Shaping a nanobody against a family 25 glycosyl transferase

A phenylalanine on a loop, beside a short strand flanked by helices, marks this site on a family 25 glycosyl transferase from Hyphomicrobiales. Every structure and binding outcome here is a prediction, with no affinity measurement behind it.

Target sequence, possibly a single domain: MLDAVTTANADQNARANFALAVSILTIQPEGGPRRLHAEKQLQTIGLSGTFIQGFSKNDPQIMSEYTSVKNLLFSKRDLTLGEIAVYCGHRAIWRNFLESDAKHLLVMEDDFVVLDPRKFIEALADCLDKQSDWGMVKFFDYRPKRVRRRKQLNATEIVQYKYAASGAVCYLINRQTAENFLKRKRFFRAVDEDFSWGWELGLDVWSVTPNLMADGSETLGGSLLQDDRLAKKKQRNLPRSFWANLIQAYKLTRSLTS

Starting nanobody: QVQLQESGGGLVQAGGSLRLSCAASERGVSIAEMGWFRQAPGREREFLAQIILRPGYTYYAESVKDRTTISRDNAKNTVYLEMNNLNADDTGIYFCAARGVSVSDNGFGKLYWGQGTQVTVSS

A model of the two together, with the target as the first chain:
């Protein structure tokens, strides 16, 4: 009995002083195929991680953090319930991180695939050694963009695009970046789209290229968001698309002068 | 399973230094991180230092960071704690801890503990 209490207190203290938090977003229950997949992938890089339970798209709580008014004003289409739920999941991870003493947070979605374990660990080490040189480092981009800057972190090169590429499968952030994300009271863009609005959110976003991680959703039952996104694209109208294109031109101009 | 064996404890003069070793043996579980804790008589066990083995990232309790170093020897699966400028308040049982490569639902994974090694600082 005494040893169990002492052990529990020691576990609390160890968690409070953990310098790198590793969080994996999932909505699957214990034993689910994406959880088992994530455990296997994490084994290849030798890290200890934590599942953070995300939200079902049917959970009414997800709407409290979303603003459909701003979405209508500033986007070509509505977000799907899945996209809203995913963003809420990432926000929960950021809040959990800030409640800890951790210095950095590695975020993964549960369908991540490690392409090169040795190179990923080298890149992670280089980023942590040069921690003042970035606010956020993405290890997966759906598509590279035009490079604005390059920076060498020991053996690892990171690039900054004119605006961040989409993809939220795996990224590393410091505490200031998590705080900046949470300054937005209610979101109206998809989470990875918001990465590309760096000047609006005070983000310093970099990428490792080529990707060190991949999106494994196709082998794990497909993307849960893709079909809903295609349906939402069909709901567009001309005045909204025109207005959103003007805002996109503003974004591009602002990104170039930042 | 993970078994941990501390060594290097004993009597040390005030102002001196200690160097503790923790040898890990594992069966079926790879170790992700190791760390050191201590427990003074009548007090709760306190965290001192931690190393995440990949990528070799170290972290220290604020109270001891200026005089403490954690390091590893990957060839021997061994982690060391060096602490300088010891005083009477450093007397206690020093424990090695490890956490396996795993994913948990409730914060960090379960810690494996060694039996501890006594360090006594004399004036």
């Amino acid at each position: 009995m005494l040893d169990a209490v002492t052990t529990a207190n020691a576990d609390q203290n160890a968690r409070a002083n953990f310098a790198l938090a590793v969080s994996i977003l999932t909505i699957q229950p214990e034993g689910g195929p994406r959880r088992l997949h994530a455990e296997k992938q994490l084994q290849t890089i030798g890290l200890s991680g934590t599942f953070i339970q995300g939200f079902s798209k049917n959970d009414p709580q997800i709407m409290s953090e979303y603003t459909s008014v701003k979405n209508l004003l500033f986007s070509k289409r509505d977000l799907t319930l899945g996209e809203i739920a995913v963003y809420c999941g990432h926000r929960a991870i950021w809040r959990n991180f800030l409640e800890s003493d951790a210095k950095h947070l590695l975020v993964m979605e549960d369908d991540f695939v490690v392409l090169d374990p040795r190179k990923f660990i080298e890149a992670l080490a280089d980023c942590l050694d040069k921690q003042s040189d970035w606010g956020m480092v993405k290890f997966f981009d759906y598509r590279p963009k035009r490079v604005r800057r390059r920076k060498q972190l020991n053996a690892t090169e990171i690039v900054q695009y004119k605006y961040a590429a989409s993809g939220a499968v795996c990224y590393l952030i410091n505490r200031q970046t998590a705080e900046n994300f949470l300054k937005r009271k209610r979101f109206f863009r998809a989470v990875d789209e918001d990465f590309s609005w760096g000047w609006e959110l005070g983000l310093d976003v970099w990428s490792v290229t080529p990707n060190l991680m991949a999106d494994g959703s196709e082998t794990l039952g497909g993307s849960l968001l893709q079909d809903d996104r295609l349906a939402k694209k069909k709901q567009r109208n001309l005045p909204r698309s025109f207005w959103a294109n003007l805002i996109q031109a503003y974004k591009l101009t602002r990104s170039l002068t930042s | 399973q993970v078994q941990l064996q501390e060594s290097g404890g004993g009597l040390v003069q005030a102002g001196g230094s200690l160097r503790l070793s923790c040898a890990a043996s594992e069966r079926g579980v790879s170790i992700a991180e190791m760390g050191w804790f201590r427990q003074a008589p009548g007090r709760e066990r306190e965290f001192l230092a931690q190393i995440i083995l990949r990528p070799g990232y170290t972290y220290y309790a604020e109270s001891v960071k200026d005089r403490t170093t954690i390091s590893r020897d990957n060839a021997k699966n061994t982690v060391y704690l060096e602490m300088n400028n010891l005083n009477a308040d450093d007397t206690g049982i020093y424990f090695c801890a490890a956490r396996g490569v795993s994913v948990s639902d409730n914060g960090f994974g379960k810690l494996y503990w060694g039996q501890g090694t006594q360090v006594t600082v004399s004036s």

Numbering is sequential along each chain, without antibody conventions. Initially, the binder's CDR3 runs along the target's Leu47 to Phe51 strand, its Glu33 and Gln50 rest against target Phe18, and CDR2 reaches target Ile121 and Leu128. Replacements are always in the binder, and each variant is compared with the parent, the best design so far.

What does Ser102Phe do in CDR3?

Prediction: Computed binding goes down. Ser102 forms a backbone hydrogen bond with target Gly49, which phenylalanine only grazes. Binder Val101 also loses target Gly46, and new packing elsewhere does not compensate. The ring probably keeps the two backbones apart.

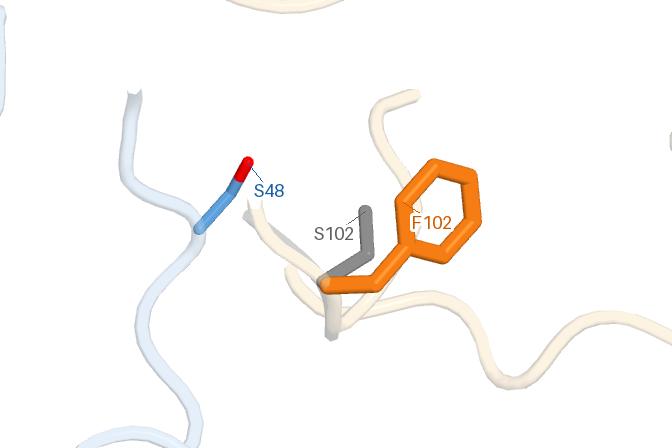
Ser102Phe beside target Ser48, with the old side chain gray, the new one orange and target residues blue. In every panel, a dashed line is a polar contact in that particular model; the description keeps to bonds found in a majority of the models.

How does a variant with Glu33Leu, Val101Ser, Ser102Tyr and Ser104Met fare?

Prediction: Computed binding goes down sharply, and no reliable pose emerges. In the parent, Ser102 and Ser104 pair with the target strand, Val101 contacts target Gln43, and Glu33 meets target Phe18. Bulk along the strand may interfere, but no replacement can be blamed individually.

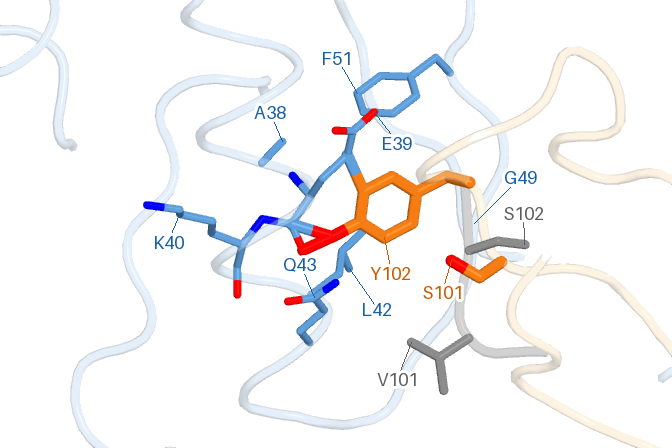
Ser102Tyr and Val101Ser near target Leu42, Gln43 and Gly49.

What follows from Ser102Gly?

Prediction: Computed binding goes up, making this the parent. Glycine keeps the backbone bond to target Gly49 and adds one to Leu47, while binder Gly100 now bonds to target Ser48. Having no side chain plausibly lets the loop lie closer to the strand, the reverse of phenylalanine's effect.

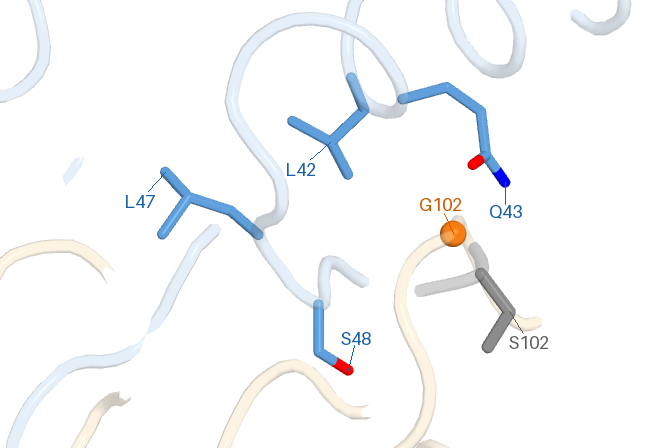
Ser102Gly with target Leu42, Gln43, Leu47 and Ser48.

What is the effect of Ile52Pro in CDR2?

Prediction: It sends computed binding down. Ile52 lies against target Leu20, whereas proline merely brushes Gly46. The binder shifts, gaining other contacts with Leu20 but parting its Ala32 from target Leu47 and its Pro55 from target Ile121. Proline's constrained backbone may reshape CDR2.

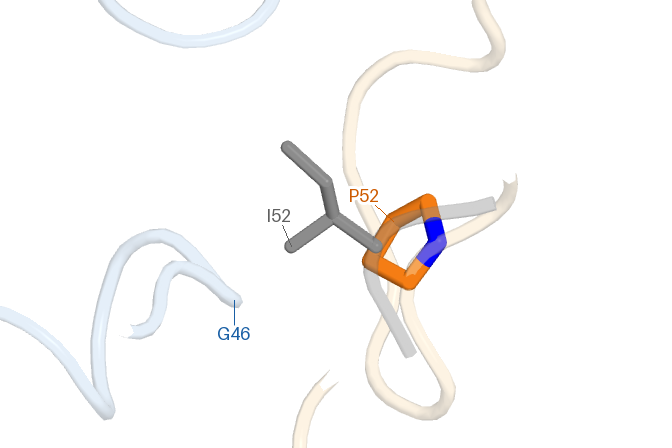
Ile52Pro near target Gly46, with the old binder laid onto the new pose.

What happens with Ala32His, Glu33Ser, Gly102Ile and Leu111Gln together?

Prediction: Computed binding goes far down, with no dependable placement. The parent's Ala32 and Gly102 sit against the target strand, and Glu33 and Leu111 against target Phe18. Histidine and isoleucine could crowd the strand while the other replacements alter the aromatic ring's surroundings.

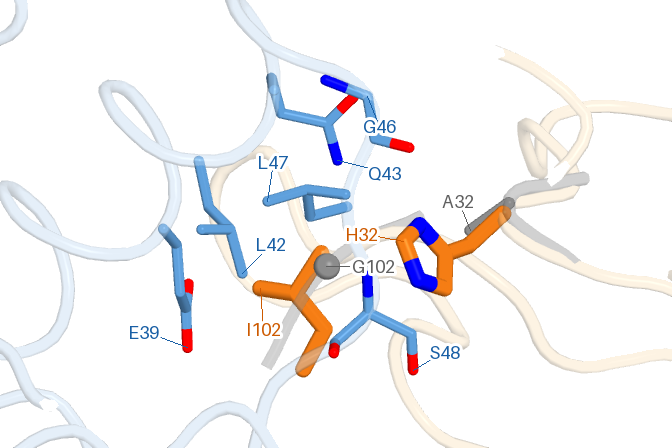
Gly102Ile and Ala32His on the earlier pose, near target Leu42, Leu47 and Ser48.

How does Val103Arg in CDR3 compare?

Prediction: Computed binding goes down. Valine nestles among target Ile24, Glu39, Leu42 and Gly49 to Phe51. Arginine makes only glancing contact, with no salt bridge to Glu39. The pose moves, and binder Gly102 and Ser104 lose their bonds to target Gly49. A long, charged side chain seems ill suited to this partly hydrophobic recess.

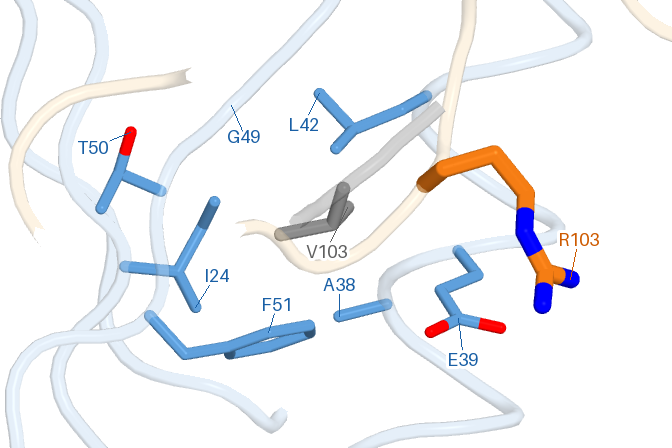
Val103Arg among target Ile24, Glu39, Leu42 and Phe51.

What comes of Arg99Gln in CDR3?

Prediction: Here computed binding goes up, and the variant becomes the parent. Both side chains contact target Phe18 and Ser48. The gains appear in CDR2, where Tyr59 meets target Leu20 and hydrogen bonds to His104, and the Tyr60 backbone bonds to target Lys103. A shorter, neutral residue may let the binder settle better, though the local contacts do not explain it.

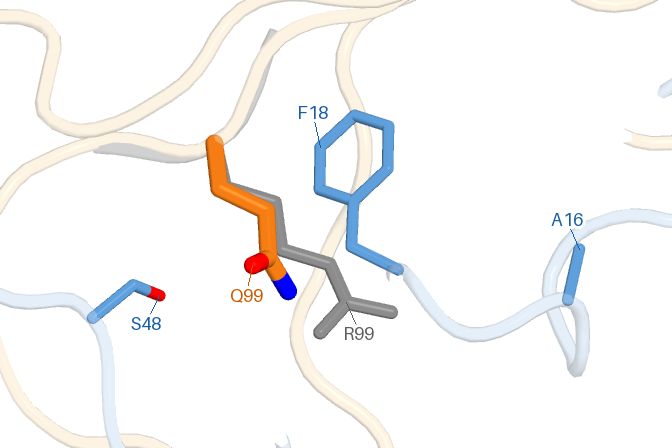
Arg99Gln with target Ala16, Phe18 and Ser48.

How does CDR3 respond to Gln99Asn, Gly102Val, Ser104Tyr and Asp105Gln?

Prediction: Computed binding goes down steeply, leaving no trustworthy pose. Asparagine shortens the side chain facing target Phe18, valine and tyrosine enlarge strand-pairing residues, and glutamine removes the charge behind Asp105's salt bridge to target Arg35. Their separate effects are unknown.

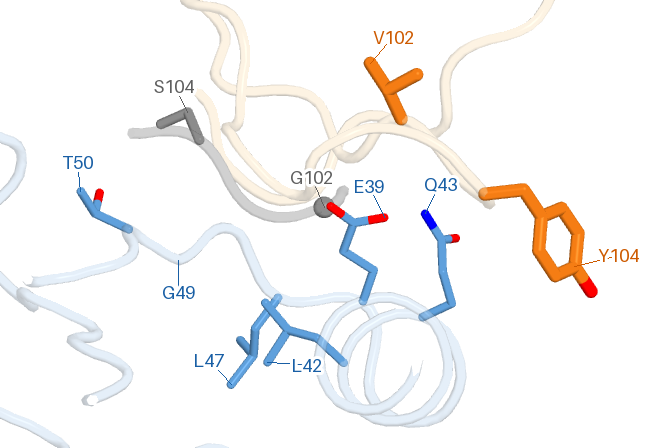
Gly102Val and Ser104Tyr on the earlier pose, near target Leu47, Gly49 and Thr50.

What results from Tyr57Ser, Tyr59Phe, Ser104Arg and Gly109Lys?

Prediction: Down goes computed binding, by a wide margin, and the pose is unresolved. The parent's Tyr57 hydrogen bonds to target Gln131 and the Leu128 backbone, and Tyr59 to target His104. Serine lacks the reach and phenylalanine the hydroxyl to do likewise, although the long, positive CDR3 side chains could matter as much.

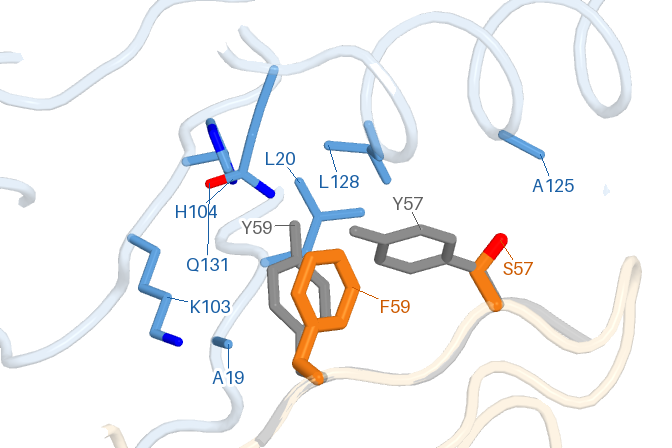
Tyr59Phe and Tyr57Ser on the earlier pose, near target His104, Leu128 and Gln131.

Where do Gly35His, Tyr57Lys, Gly100Trp and Phe108Gln lead?

Prediction: Computed binding goes a long way down, with no credible complex. In the parent, Gly100 bonds to target Ser48 and Gly35 skims target Phe18, so large rings may not fit there. Lysine also removes the aromatic face lying on target Leu128. Phe108 has only light contacts to lose.

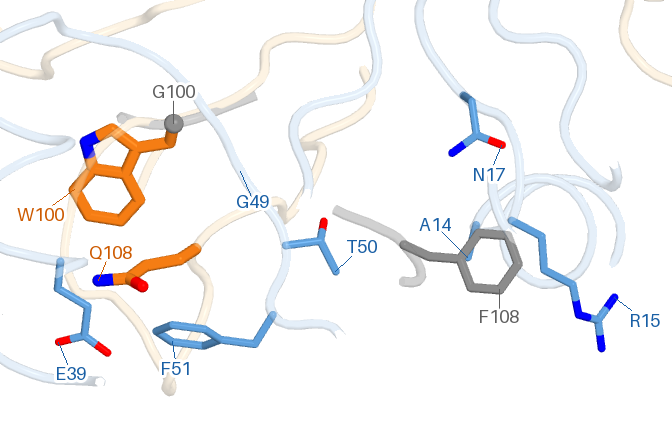
Phe108Gln and Gly100Trp on the earlier pose, near target Asn17, Gly49 and Thr50.

What is the outcome of Glu33Thr, Gly100Pro, Val103Gly and Phe108Asn?

Prediction: Computed binding goes up, and the whole set is carried forward. Thr33 still meets target Phe18, and Pro100 retains the backbone bond to target Ser48, perhaps while stiffening the loop. Gly103 trades valine's packing for a backbone bond to target Glu39, so that recess apparently need not be filled. Asn108 makes no lasting contact. Binder Phe37 gains target Asn17, while CDR2 loses packing on target Leu20 and Ala125. The credit cannot be divided among the replacements.

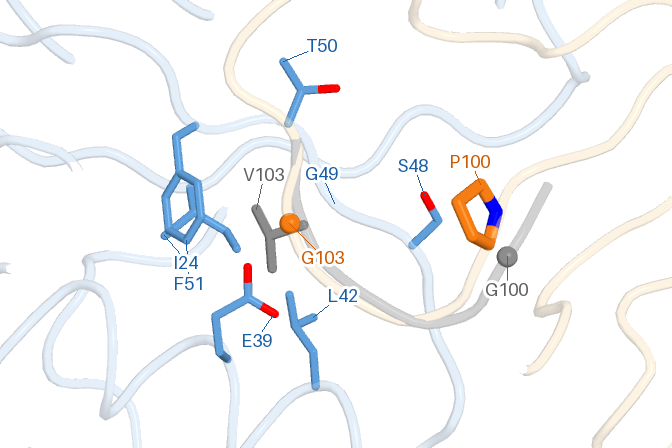
Val103Gly and Gly100Pro with target Glu39, Leu42, Ser48 and Phe51.

What do Ala32Tyr, Thr33Gly, Gly102Glu and Asp105Gly do together?

Prediction: They take computed binding down sharply. Glu102 lacks glycine's bonds to target Leu47 and Gly49, Gly105 loses the salt bridge to target Arg35, and Gly33 hardly reaches target Phe18. In a shifted pose, Tyr32 and Gly105 bond to the target backbone at Ser48 and Val22 respectively, and binder Tyr57 leaves target Leu128 for Ile45, Leu47 and Ile121. These new contacts seem a poor substitute for the old arrangement.

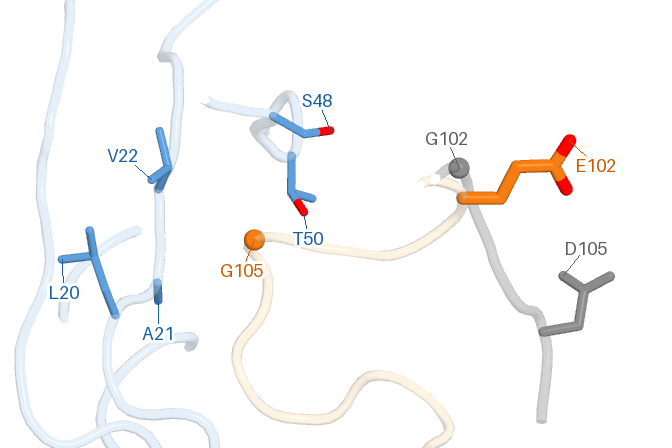
Asp105Gly and Gly102Glu near target Val22, Ser48 and Thr50, with the old binder laid onto the new pose.

How do Val101Asn, Gly103Trp, Asn108Tyr and Leu111Val fare in CDR3?

Prediction: Computed binding goes far down, and the binder cannot be placed reliably. The parent's Val101 rests on target Gln43 and Gly46, and Leu111 on target Asn17 and Phe18. Making one polar and shortening the other may loosen that packing, while tryptophan could obstruct the backbone's approach to target Glu39.

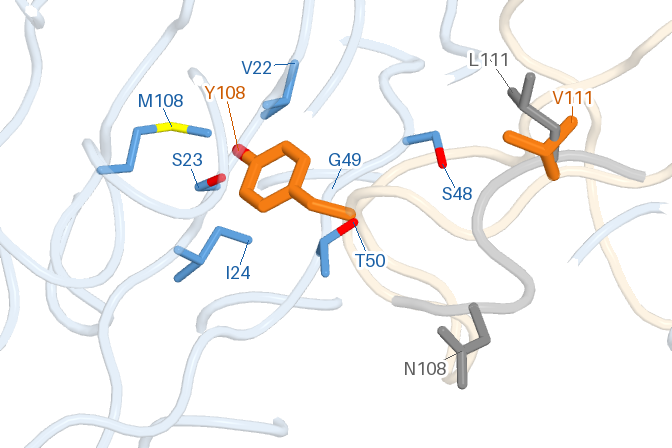
Asn108Tyr and Leu111Val on the earlier pose, near target Val22, Ile24 and Thr50.

What follows from Thr33Asn, Pro55Phe, Tyr57Phe and Ala98Pro?

Prediction: Computed binding goes down greatly. Phe55 extends proline's contact with target Ile121 to Ile45, Pro117 and Arg118, but the pose changes. Phe57, lacking a hydroxyl, loses the bond to the target's Leu128 backbone. Asn33 keeps target Phe18, while binder Ala97 and Pro98 come away from it. Extra hydrophobic contact may be of little use when the binder is displaced.

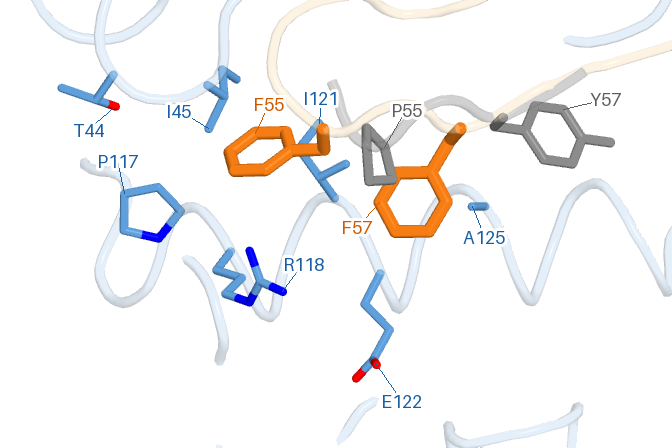
Tyr57Phe and Pro55Phe with target Ile45, Arg118, Ile121 and Ala125.

What happens with Gln50Leu, Tyr59Ser, Ala97Ile and Ser104Gln?

Prediction: Again computed binding goes down steeply, without a convincing pose. Leucine cannot reproduce Gln50's hydrogen bond to the target's Ala19 backbone, and serine removes the ring resting on that residue. Isoleucine may crowd target Phe18, and glutamine the strand. Any of these could contribute.

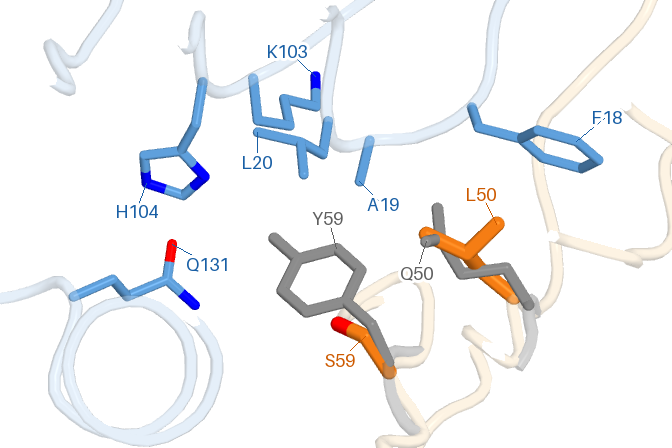
Tyr59Ser and Gln50Leu on the earlier pose, near target Phe18, Ala19 and Leu20.

The best design carries Glu33Thr, Arg99Gln, Gly100Pro, Ser102Gly, Val103Gly and Phe108Asn. Its computed binding is far above that of the start, and its interface is predicted with confidence.

Final nanobody: QVQLQESGGGLVQAGGSLRLSCAASERGVSIATMGWFRQAPGREREFLAQIILRPGYTYYAESVKDRTTISRDNAKNTVYLEMNNLNADDTGIYFCAAQPVGGSDNGNGKLYWGQGTQVTVSS

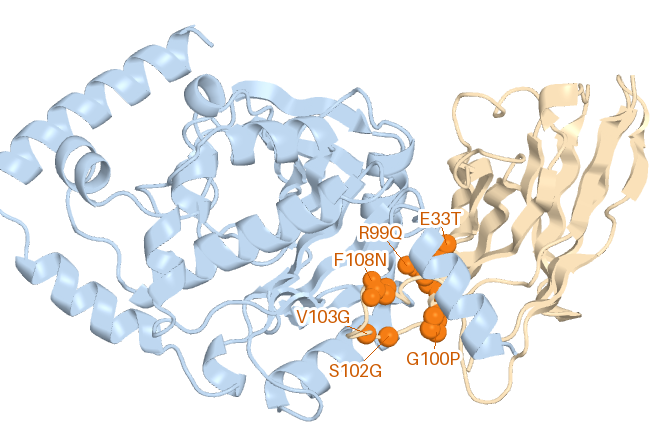
The final complex, with the target pale blue, the binder pale orange and side chains that differ from the start as orange spheres.

The predictions favor a compact CDR3 whose backbone pairs with the target's Leu47 to Phe51 strand. Glycine at binder position 102 has the clearest support, with Pro100 and Ser104 continuing the pairing and Gly103 bonding to target Glu39. Val101 packs against target Gln43, and Asp105 supplies a negative charge for target Arg35, despite nearby Glu30.

Around target Phe18, the predictions favor uncharged side chains: binder Thr33, Phe37, Phe47, Gln50, Ala97, Gln99 and Leu111. In CDR2, Tyr57 offers both a ring and a hydroxyl to target Leu128, Tyr59 covers target Ala19, and Pro55 meets target Ile121. Many of these preferences are tentative, since the residues change only in groups or not at all.

The predictions most directly disfavor phenylalanine at binder position 102, arginine at 103 and proline at 52. Every variant that enlarges Ser104 or removes the Tyr57 ring or hydroxyl also fares poorly, though always alongside other replacements. Above all, they argue against bulk that keeps CDR3 from lying close to the target strand.